Interviewer: The target is a DUF4142 domain-containing protein from an Acetobacteraceae bacterium.

Target sequence: MRTTALLAGAIAASLAASAHAQNAPDRNAQSQGAPPAATGRTEESARITGTAGERAEVLKAPEFARLAATGGMFEIQSGRLALDRTQRQELRDFARQMVNDHTRSLDQLRGMMQRDAALHGVQMPQDLDPQRQRWMTQLHAASGKDFDDPYIQSQREALLIEVDMFRNYAEAGDNAQLKQWAGRMLPVLRQQLEKIQSIRPT

Starting minibinder sequence: MKAKLSFEDVVEINKKRGPYGNGPSAWLYEVLSYVKKQNASKEEAVEFLESFYEFAKKNYPSFSSSENAEQAFEQIKKVLES

This is the structural model for those sequences.
């Protein structure tokens, strides 16, 4: 019997590492020069994900599922808050779309996690990761017209991360059902990103 | 006189949010919106937040095991105190 075949590499994902170590978003850019297009991502996605030196490796299924879940929960929570707070109709329309689309996508993810034995060790998160928690605190503290710009900005940043993560998992993910699901969700996430990028700040 | 602040209002608001994103930190973020809507003074709002958090930890086990809830509590308290 060979037991040596376990190369596998469960080395997941670097996305999580950026959640706890560095708060400072790296938009000051010095990254001025266009970095080479690596891996097929957009330059915005590369900038947001902190591409300094990391990884060709894709998240493993448990981490992908957890981060997909917390991402969708953030989109639902922030969208509901936006429906209560913004007076700009285009943001209300966007927020309603985000609540509906991400509720549907999380229902699908939960169903896959219940049916796929390889995912039984993964529980739907009860709460947000620290970065998304900081965004929610900021949004809850804002009022009136001070809500809209933080909402737009957090959505742009979150959707860039989601598009990148889903693209990478759709290309090279290790669980067949999640990989296929990521590929189906990717065009939805891209449309959402394009939409929020078209909504100007106040 | 104390503002009209009720733990049950916060609990009910959060239960209506549906199955996703209804964890302990979301419940505490609702406290921030709630006390502002009720026009509570800074002191009333902080006292309510602290009392609600103790109530929640006692009555909902997921609060007492949640580092995210503790972080949310501290962040919200700073916002209310500033």
């Amino acid at each position: 019997m060979r037991t040596t075949a376990l190369l596998a590499g469960a080395i997941a994902a670097s996305l999580a590492a950026s959640a706890h170590a560095q708060n400072a978003p790296d938009r000051n850019a010095q990254s001025q020069g266009a970095p080479p297009a690596a891996t097929g991502r957009t330059e915005e996605s590369a900038r947001i994900t902190g591409t300094a030196g990391e990884r060709a490796e894709v998240l493993k299924a448990p981490e992908f599922a957890r981060l997909a879940a917390t991402g969708g929960m953030f989109e639902i929570q922030s969208g509901r808050l936006a429906l209560d707070r913004t007076q700009r109709q285009e943001l209300r329309d966007f927020a309603r779309q985000m609540v509906n689309d991400h509720t549907r996508s999380l229902d699908q993810l939960r169903g896959m996690m219940q049916r796929d034995a390889a995912l039984h060790g993964v529980q739907m998160p009860q709460d947000l990761d620290p970065q998304r928690q900081r965004w929610m605190t900021q949004l809850h503290a804002a009022s009136g017209k001070d809500f809209d710009d933080p909402y737009i900005q957090s959505q742009r940043e979150a959707l860039l991360i989601e598009v990148d993560m889903f693209r990478n998992y759709a290309e090279a993910g290790d669980n067949a059902q999640l990989k296929q699901w990521a590929g189906r969700m990717l065009p939805v996430l891209r449309q959402q990103l394009e939409k929020i990028q078209s909504i100007r700040p106040t | 006189m104390k503002a009209k602040l009720s733990f049950e209002d916060v609990v009910e608001i959060n239960k209506k949010r549906g199955p996703y994103g209804n964890g302990p930190s979301a419940w505490l973020y609702e406290v921030l919106s709630y006390v502002k809507k009720q026009n509570a003074s800074k002191e009333e709002a902080v006292e309510f937040l602290e009392s609600f958090y103790e109530f929640a930890k006692k009555n909902y086990p997921s609060f007492s095991s949640s580092e995210n809830a503790e972080q949310a509590f501290e962040q919200i308290k700073k916002v209310l105190e500033s």

Designer: All structures and binding effects here are computed, not measured.

Interviewer: Is this binder improved by Y20F?

Designer: It appears not; predicted binding is about the same, so the starting design remains the running best. Binder loop residue Y20 lies against target I76, T103, L106, D107, R110 and M124, hydrogen-bonding to L106, D107 and R110. Phenylalanine keeps the packing but loses those bonds, as the binder repositions and trades other bonds elsewhere. The ring may matter more than its hydroxyl.

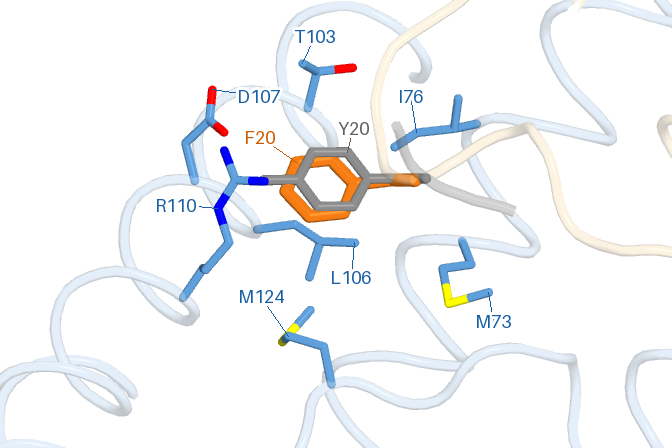
Y20F near target I76, L106, D107 and R110, with the old side chain gray, the new one orange and target residues blue. Here and below, any dashes link polar atoms that lie close in one sampled model; the text counts only contacts that most of the models share.

Interviewer: What happens to binding in the S33M variant?

Designer: It is predicted to stay put, and the mutation is dropped. In binder helix 2, serine's hydrogen bonds to target R85 and H140 give way to methionine's packing against L81 and H140. Binder K36 also ends up near the similarly positive R85. Gains and losses may cancel.

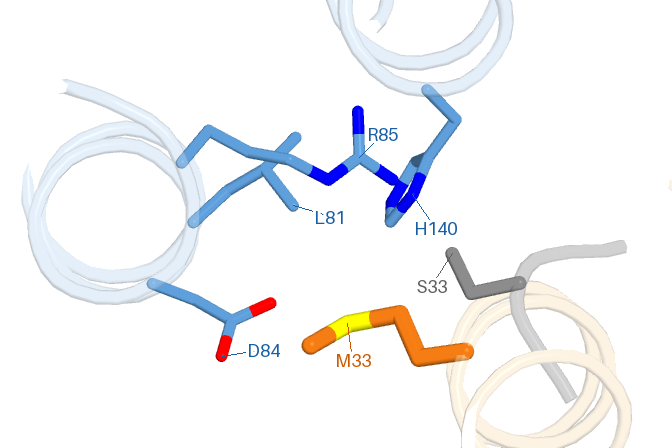
S33M with target L81, D84, R85 and H140.

Interviewer: Would you expect Q71T to destabilise the binder–target complex?

Designer: No, the complex is predicted to be stabilised, making this the running best. Either residue, in binder helix 4, only grazes target Q133. The binder moves and loses some interactions, including the hydrogen bond from its Y29 to target T137, so the contacts don't explain the gain.

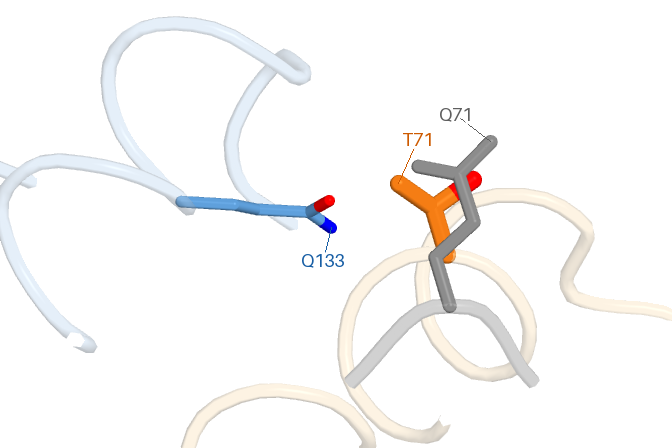
Q71T beside target Q133.

Interviewer: Does Y20E+S66D improve the binder?

Designer: It appears not; predicted binding worsens, and the running best stands. Glutamate keeps contact with target I76 and forms a salt bridge to R80, but gives up tyrosine's hydrogen bonds and its packing against L106 and M124. In another binder loop, S66's hydrogen bond to target D127 becomes an encounter between negative charges. Lost ring contacts or repulsion could each be responsible.

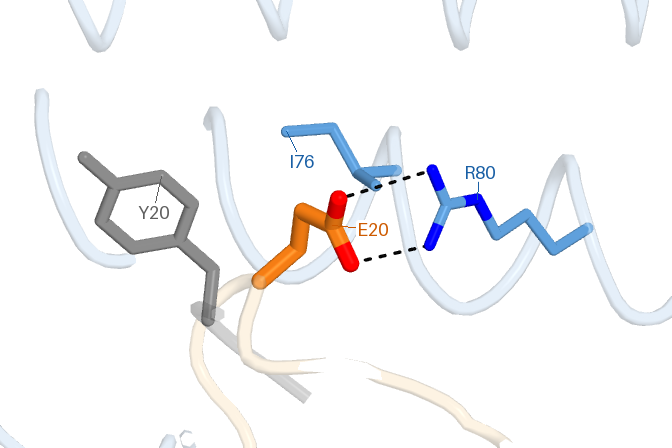
Y20E with target I76 and R80, the old binder overlaid on the new pose.

Interviewer: What happens to binding with Q75L?

Designer: It is predicted to go down, so this candidate is set aside. In binder helix 4, glutamine rests against target R134 and hydrogen-bonds to T137; leucine merely leans on T137. As the binder resettles, helix 2 loses interactions with target R85, H140 and A141, which may contribute.

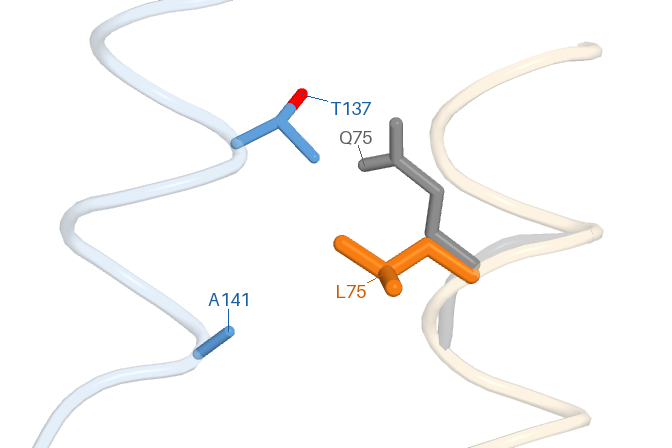
Q75L with target T137 and A141, the old binder overlaid on the new pose.

Interviewer: Would you expect Y29F to destabilise the complex?

Designer: No, the model has it more stable, and it becomes the running best. Both rings, in binder helix 2, sit against target Q133, M136 and H140, with a backbone hydrogen bond to H140. Tyrosine's hydroxyl has no target partner in the preceding design, so removing it may avoid burying an unsatisfied polar group. The gain comes despite binder S25 losing a hydrogen bond to target Q133.

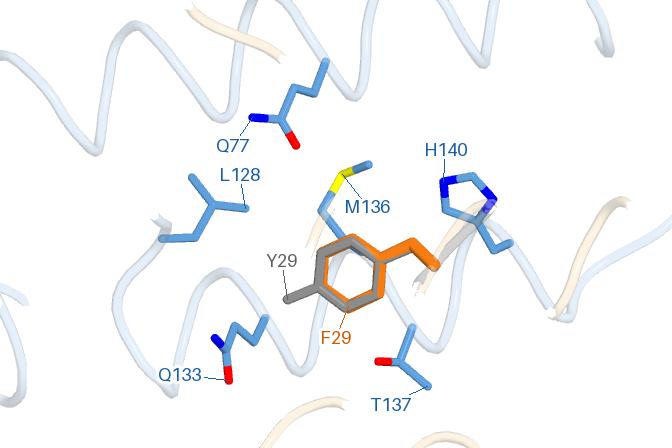
Y29F with target Q133, M136, T137 and H140, the old binder overlaid on the new pose.

Interviewer: Is the binder improved by N68S?

Designer: It appears so; predicted binding strengthens, and the mutation is kept. This residue in binder helix 4 still touches target D127 and bonds through its backbone to Q133, but swaps a hydrogen bond to the L128 backbone for one to D127. A short hydroxyl side chain plausibly suits that carboxylate, and binder T71 now nestles against target Q133.

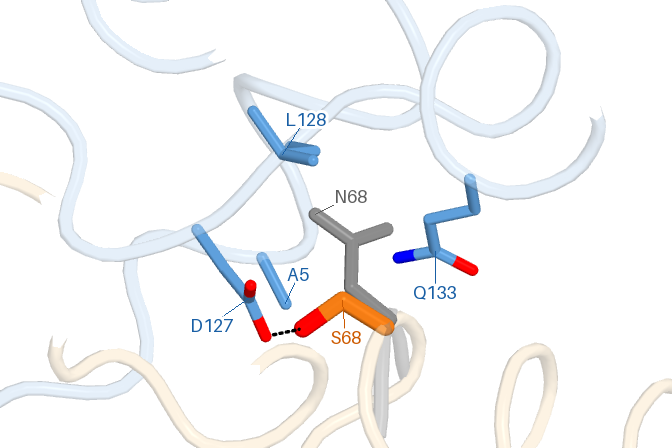
N68S with target D127, L128 and Q133, the old binder overlaid on the new pose.

Interviewer: What happens to binding in the R17L+L28F+Q75L variant?

Designer: It is predicted to go up, and all three join the running best. In binder helix 1, R17 has no lasting target contact by now, whereas L17 bonds through its backbone to target R80. Position 28 in helix 2 makes no consistent contact either way. L75 retains glutamine's packing against target Q133 and R134 but loses the hydrogen bond to T137, which binder I76 now touches. Q75L alone was unfavorable earlier, so either its companions compensate or the changed background suits it.

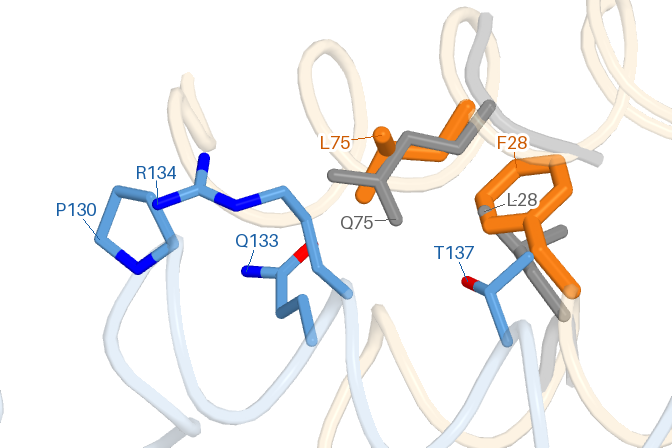
Q75L and L28F with target P130, Q133, R134 and T137.

Interviewer: Would you expect G21L to destabilise the complex?

Designer: Yes, the predicted loss is large, and glycine stays. Binder G21 only brushes target Q77 and R80. Leucine presses against both and against target I76, and the binder is displaced. The loop may need glycine's small size or its freedom to adopt unusual backbone angles.

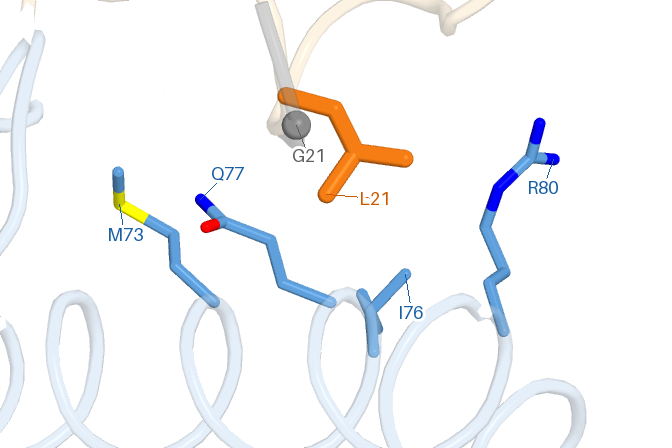
G21L with target M73, I76, Q77 and R80.

Interviewer: Is the binder improved by G21L+E67P?

Designer: It appears not; predicted binding is far worse, so neither is kept. Here L21 has no stable target contact, and binder Y20 loses its hold on target M73, I76 and Q77. Position 67 in helix 4 is out of contact before and after. A disturbed loop would fit both G21L candidates, though proline's own effect is unknown.

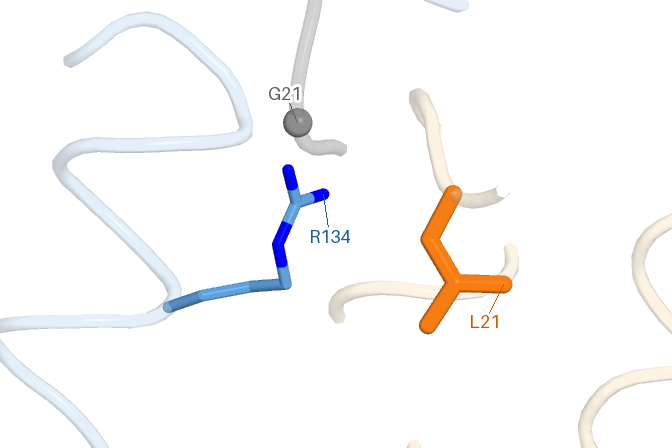
G21L with target R134, the old binder overlaid on the new pose.

Interviewer: What happens to binding with S6K+I76V?

Designer: It is predicted to rise, and both enter the running best. Binder loop position 6 makes no sustained target contact as serine or lysine. In helix 4, the smaller valine only skims target T137, where isoleucine sat snugly. The contacts offer no clear explanation, and neither mutation can be credited alone.

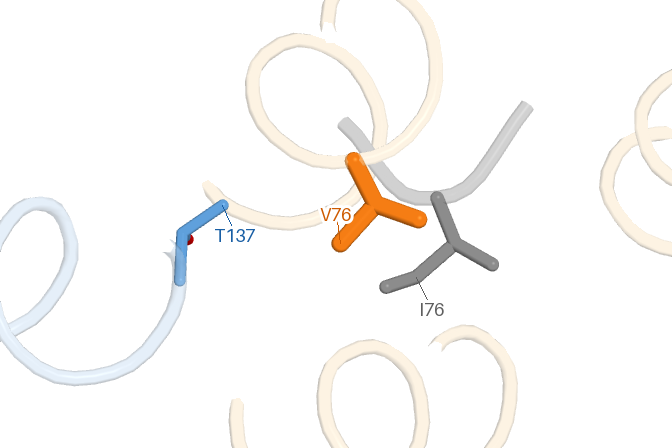
Binder I76V beside target T137.

Interviewer: Would you expect S25T+V79L+S82A to destabilise the complex?

Designer: Yes, it is predicted to be less stable, so all three are discarded. In binder helix 2, T25 keeps serine's hydrogen bonds to target D127 and adds one to Q133. In helix 4, L79 packs against target T137 and A141, which valine hardly reached; terminal position 82 stays out of contact. But the binder moves, its F29 losing target Q133 packing and the H140 bond, and its L32 losing A141. Added bulk may lever helix 2 away.

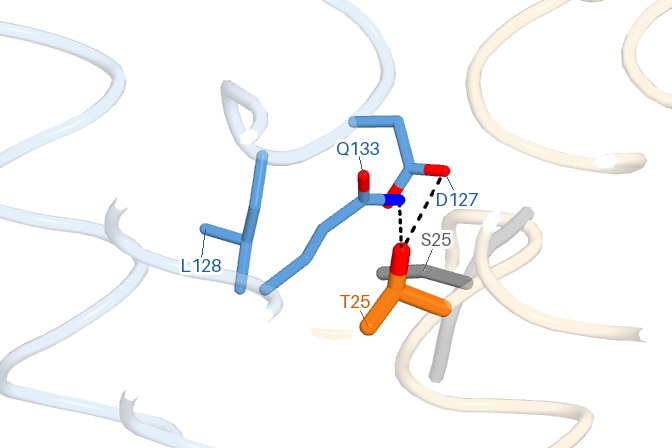
S25T with target D127, L128 and Q133, the old binder overlaid on the new pose.

Interviewer: Does K36Y improve the binder?

Designer: It appears not; the prediction is far worse, and lysine stays. In binder helix 2, K36 hydrogen-bonds to the backbone of target A141, near the end of a helix. With tyrosine, the model finds no reliable binding arrangement, so there are no new contacts to interpret. A slender, flexible amine may suit that spot better than a bulky ring.

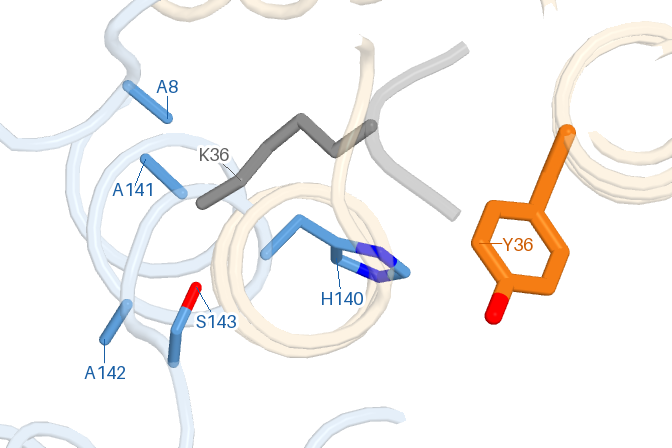
K36Y with target H140, A141, A142 and S143, the variant overlaid on the earlier design's pose.

Interviewer: What happens to binding in the K36R+L80Y variant?

Designer: It is predicted to fall sharply, leaving the running best unchanged. Arginine bonds to the backbone of target H140, A141 and A142 and touches S143, but brings its positive charge near target R85. Binder position 80, in helix 4, has no regular target contact as either residue. Repulsion, a bulkier tip at 36, or Y80 disturbing the binder's fold could be responsible.

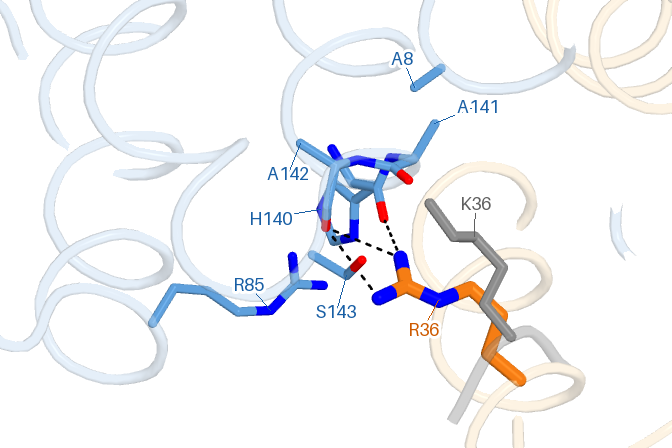
K36R with target R85, H140, A141, A142 and S143.

Interviewer: Would you expect Y20L+L32G+E43A to destabilise the complex?

Designer: Yes, severely so in the prediction, and none is kept. Binder L20 only glances off target I76, T103 and D107, losing tyrosine's packing and hydrogen bonds. G32 gives up leucine's contact with target H140 and A141, and glycine may also loosen helix 2. Position 43, in helix 3, is out of contact throughout. The repositioned binder gains a salt bridge from K16 to target D84, apparently too little to compensate.

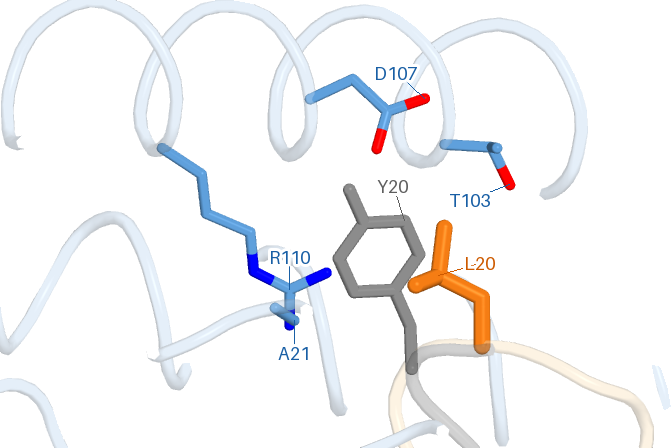
Y20L with target T103, D107 and R110, the old binder overlaid on the new pose.

Interviewer: Is the binder improved by L32A?

Designer: It appears not; predicted binding weakens, so leucine stays. Alanine scarcely reaches target H140 and loses A141. The binder settles differently, with new contacts from its K37 to target D84 and its V79 to T137. This single mutation suggests that leucine's nonpolar bulk matters, which also fits the L32G candidate.

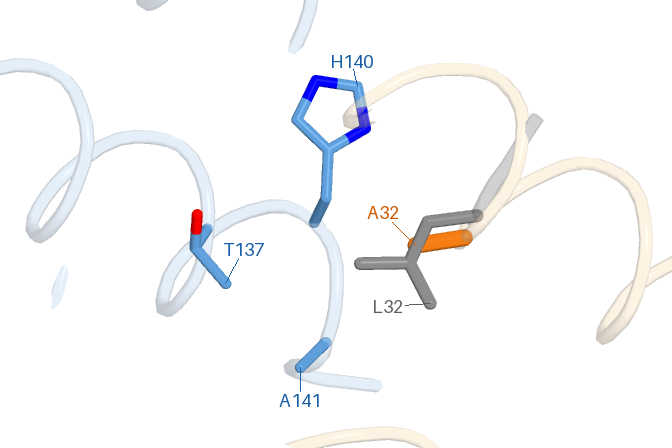
L32A with target T137, H140 and A141.

Interviewer: Which design is best overall?

Designer: The one carrying S6K+R17L+L28F+Y29F+N68S+Q71T+Q75L+I76V. It is predicted to bind far better than the start, with a confidently modelled interface.

Final sequence: MKAKLKFEDVVEINKKLGPYGNGPSAWFFEVLSYVKKQNASKEEAVEFLESFYEFAKKNYPSFSSSESAETAFELVKKVLES

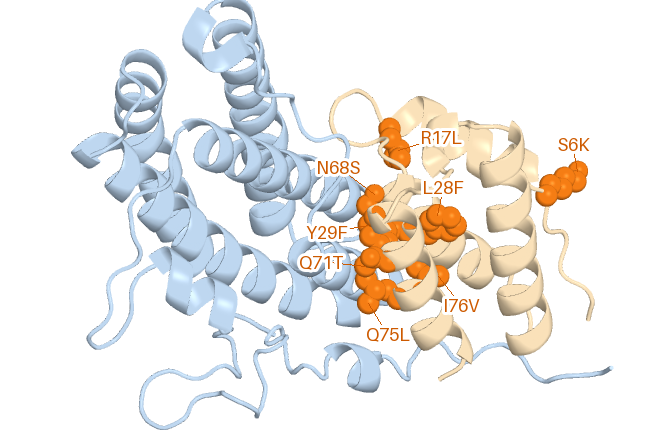
The whole final complex, with the target pale blue, the binder pale orange and side chains that differ from the start as orange spheres.

Interviewer: What does this target want from a binder?

Designer: The predictions favor an aromatic ring at binder position 20, against target M73, I76, L106 and R110, with glycine next door at 21. Along helix 2, they favor phenylalanine at 29 against target Q133, M136, T137 and H140, leucine at 32 against H140 and A141, and lysine at 36 reaching the A141 backbone. Position 33 accepted serine or methionine.

Target D127 is well served by small hydroxyl side chains, the binder's serines at 25 and 68. Threonine at 71 is favored beside target Q133, while leucine at 75, against Q133, R134 and T137, succeeded only in combination.

The predictions argue against enlarging 21, shrinking 32 or putting tyrosine at 36. More tentatively, because those mutations came in groups, avoid losing the ring at 20 or placing matching charges beside target D127 or R85. Extra local contacts bring no reliable predicted benefit, especially when they come with existing anchors slipping.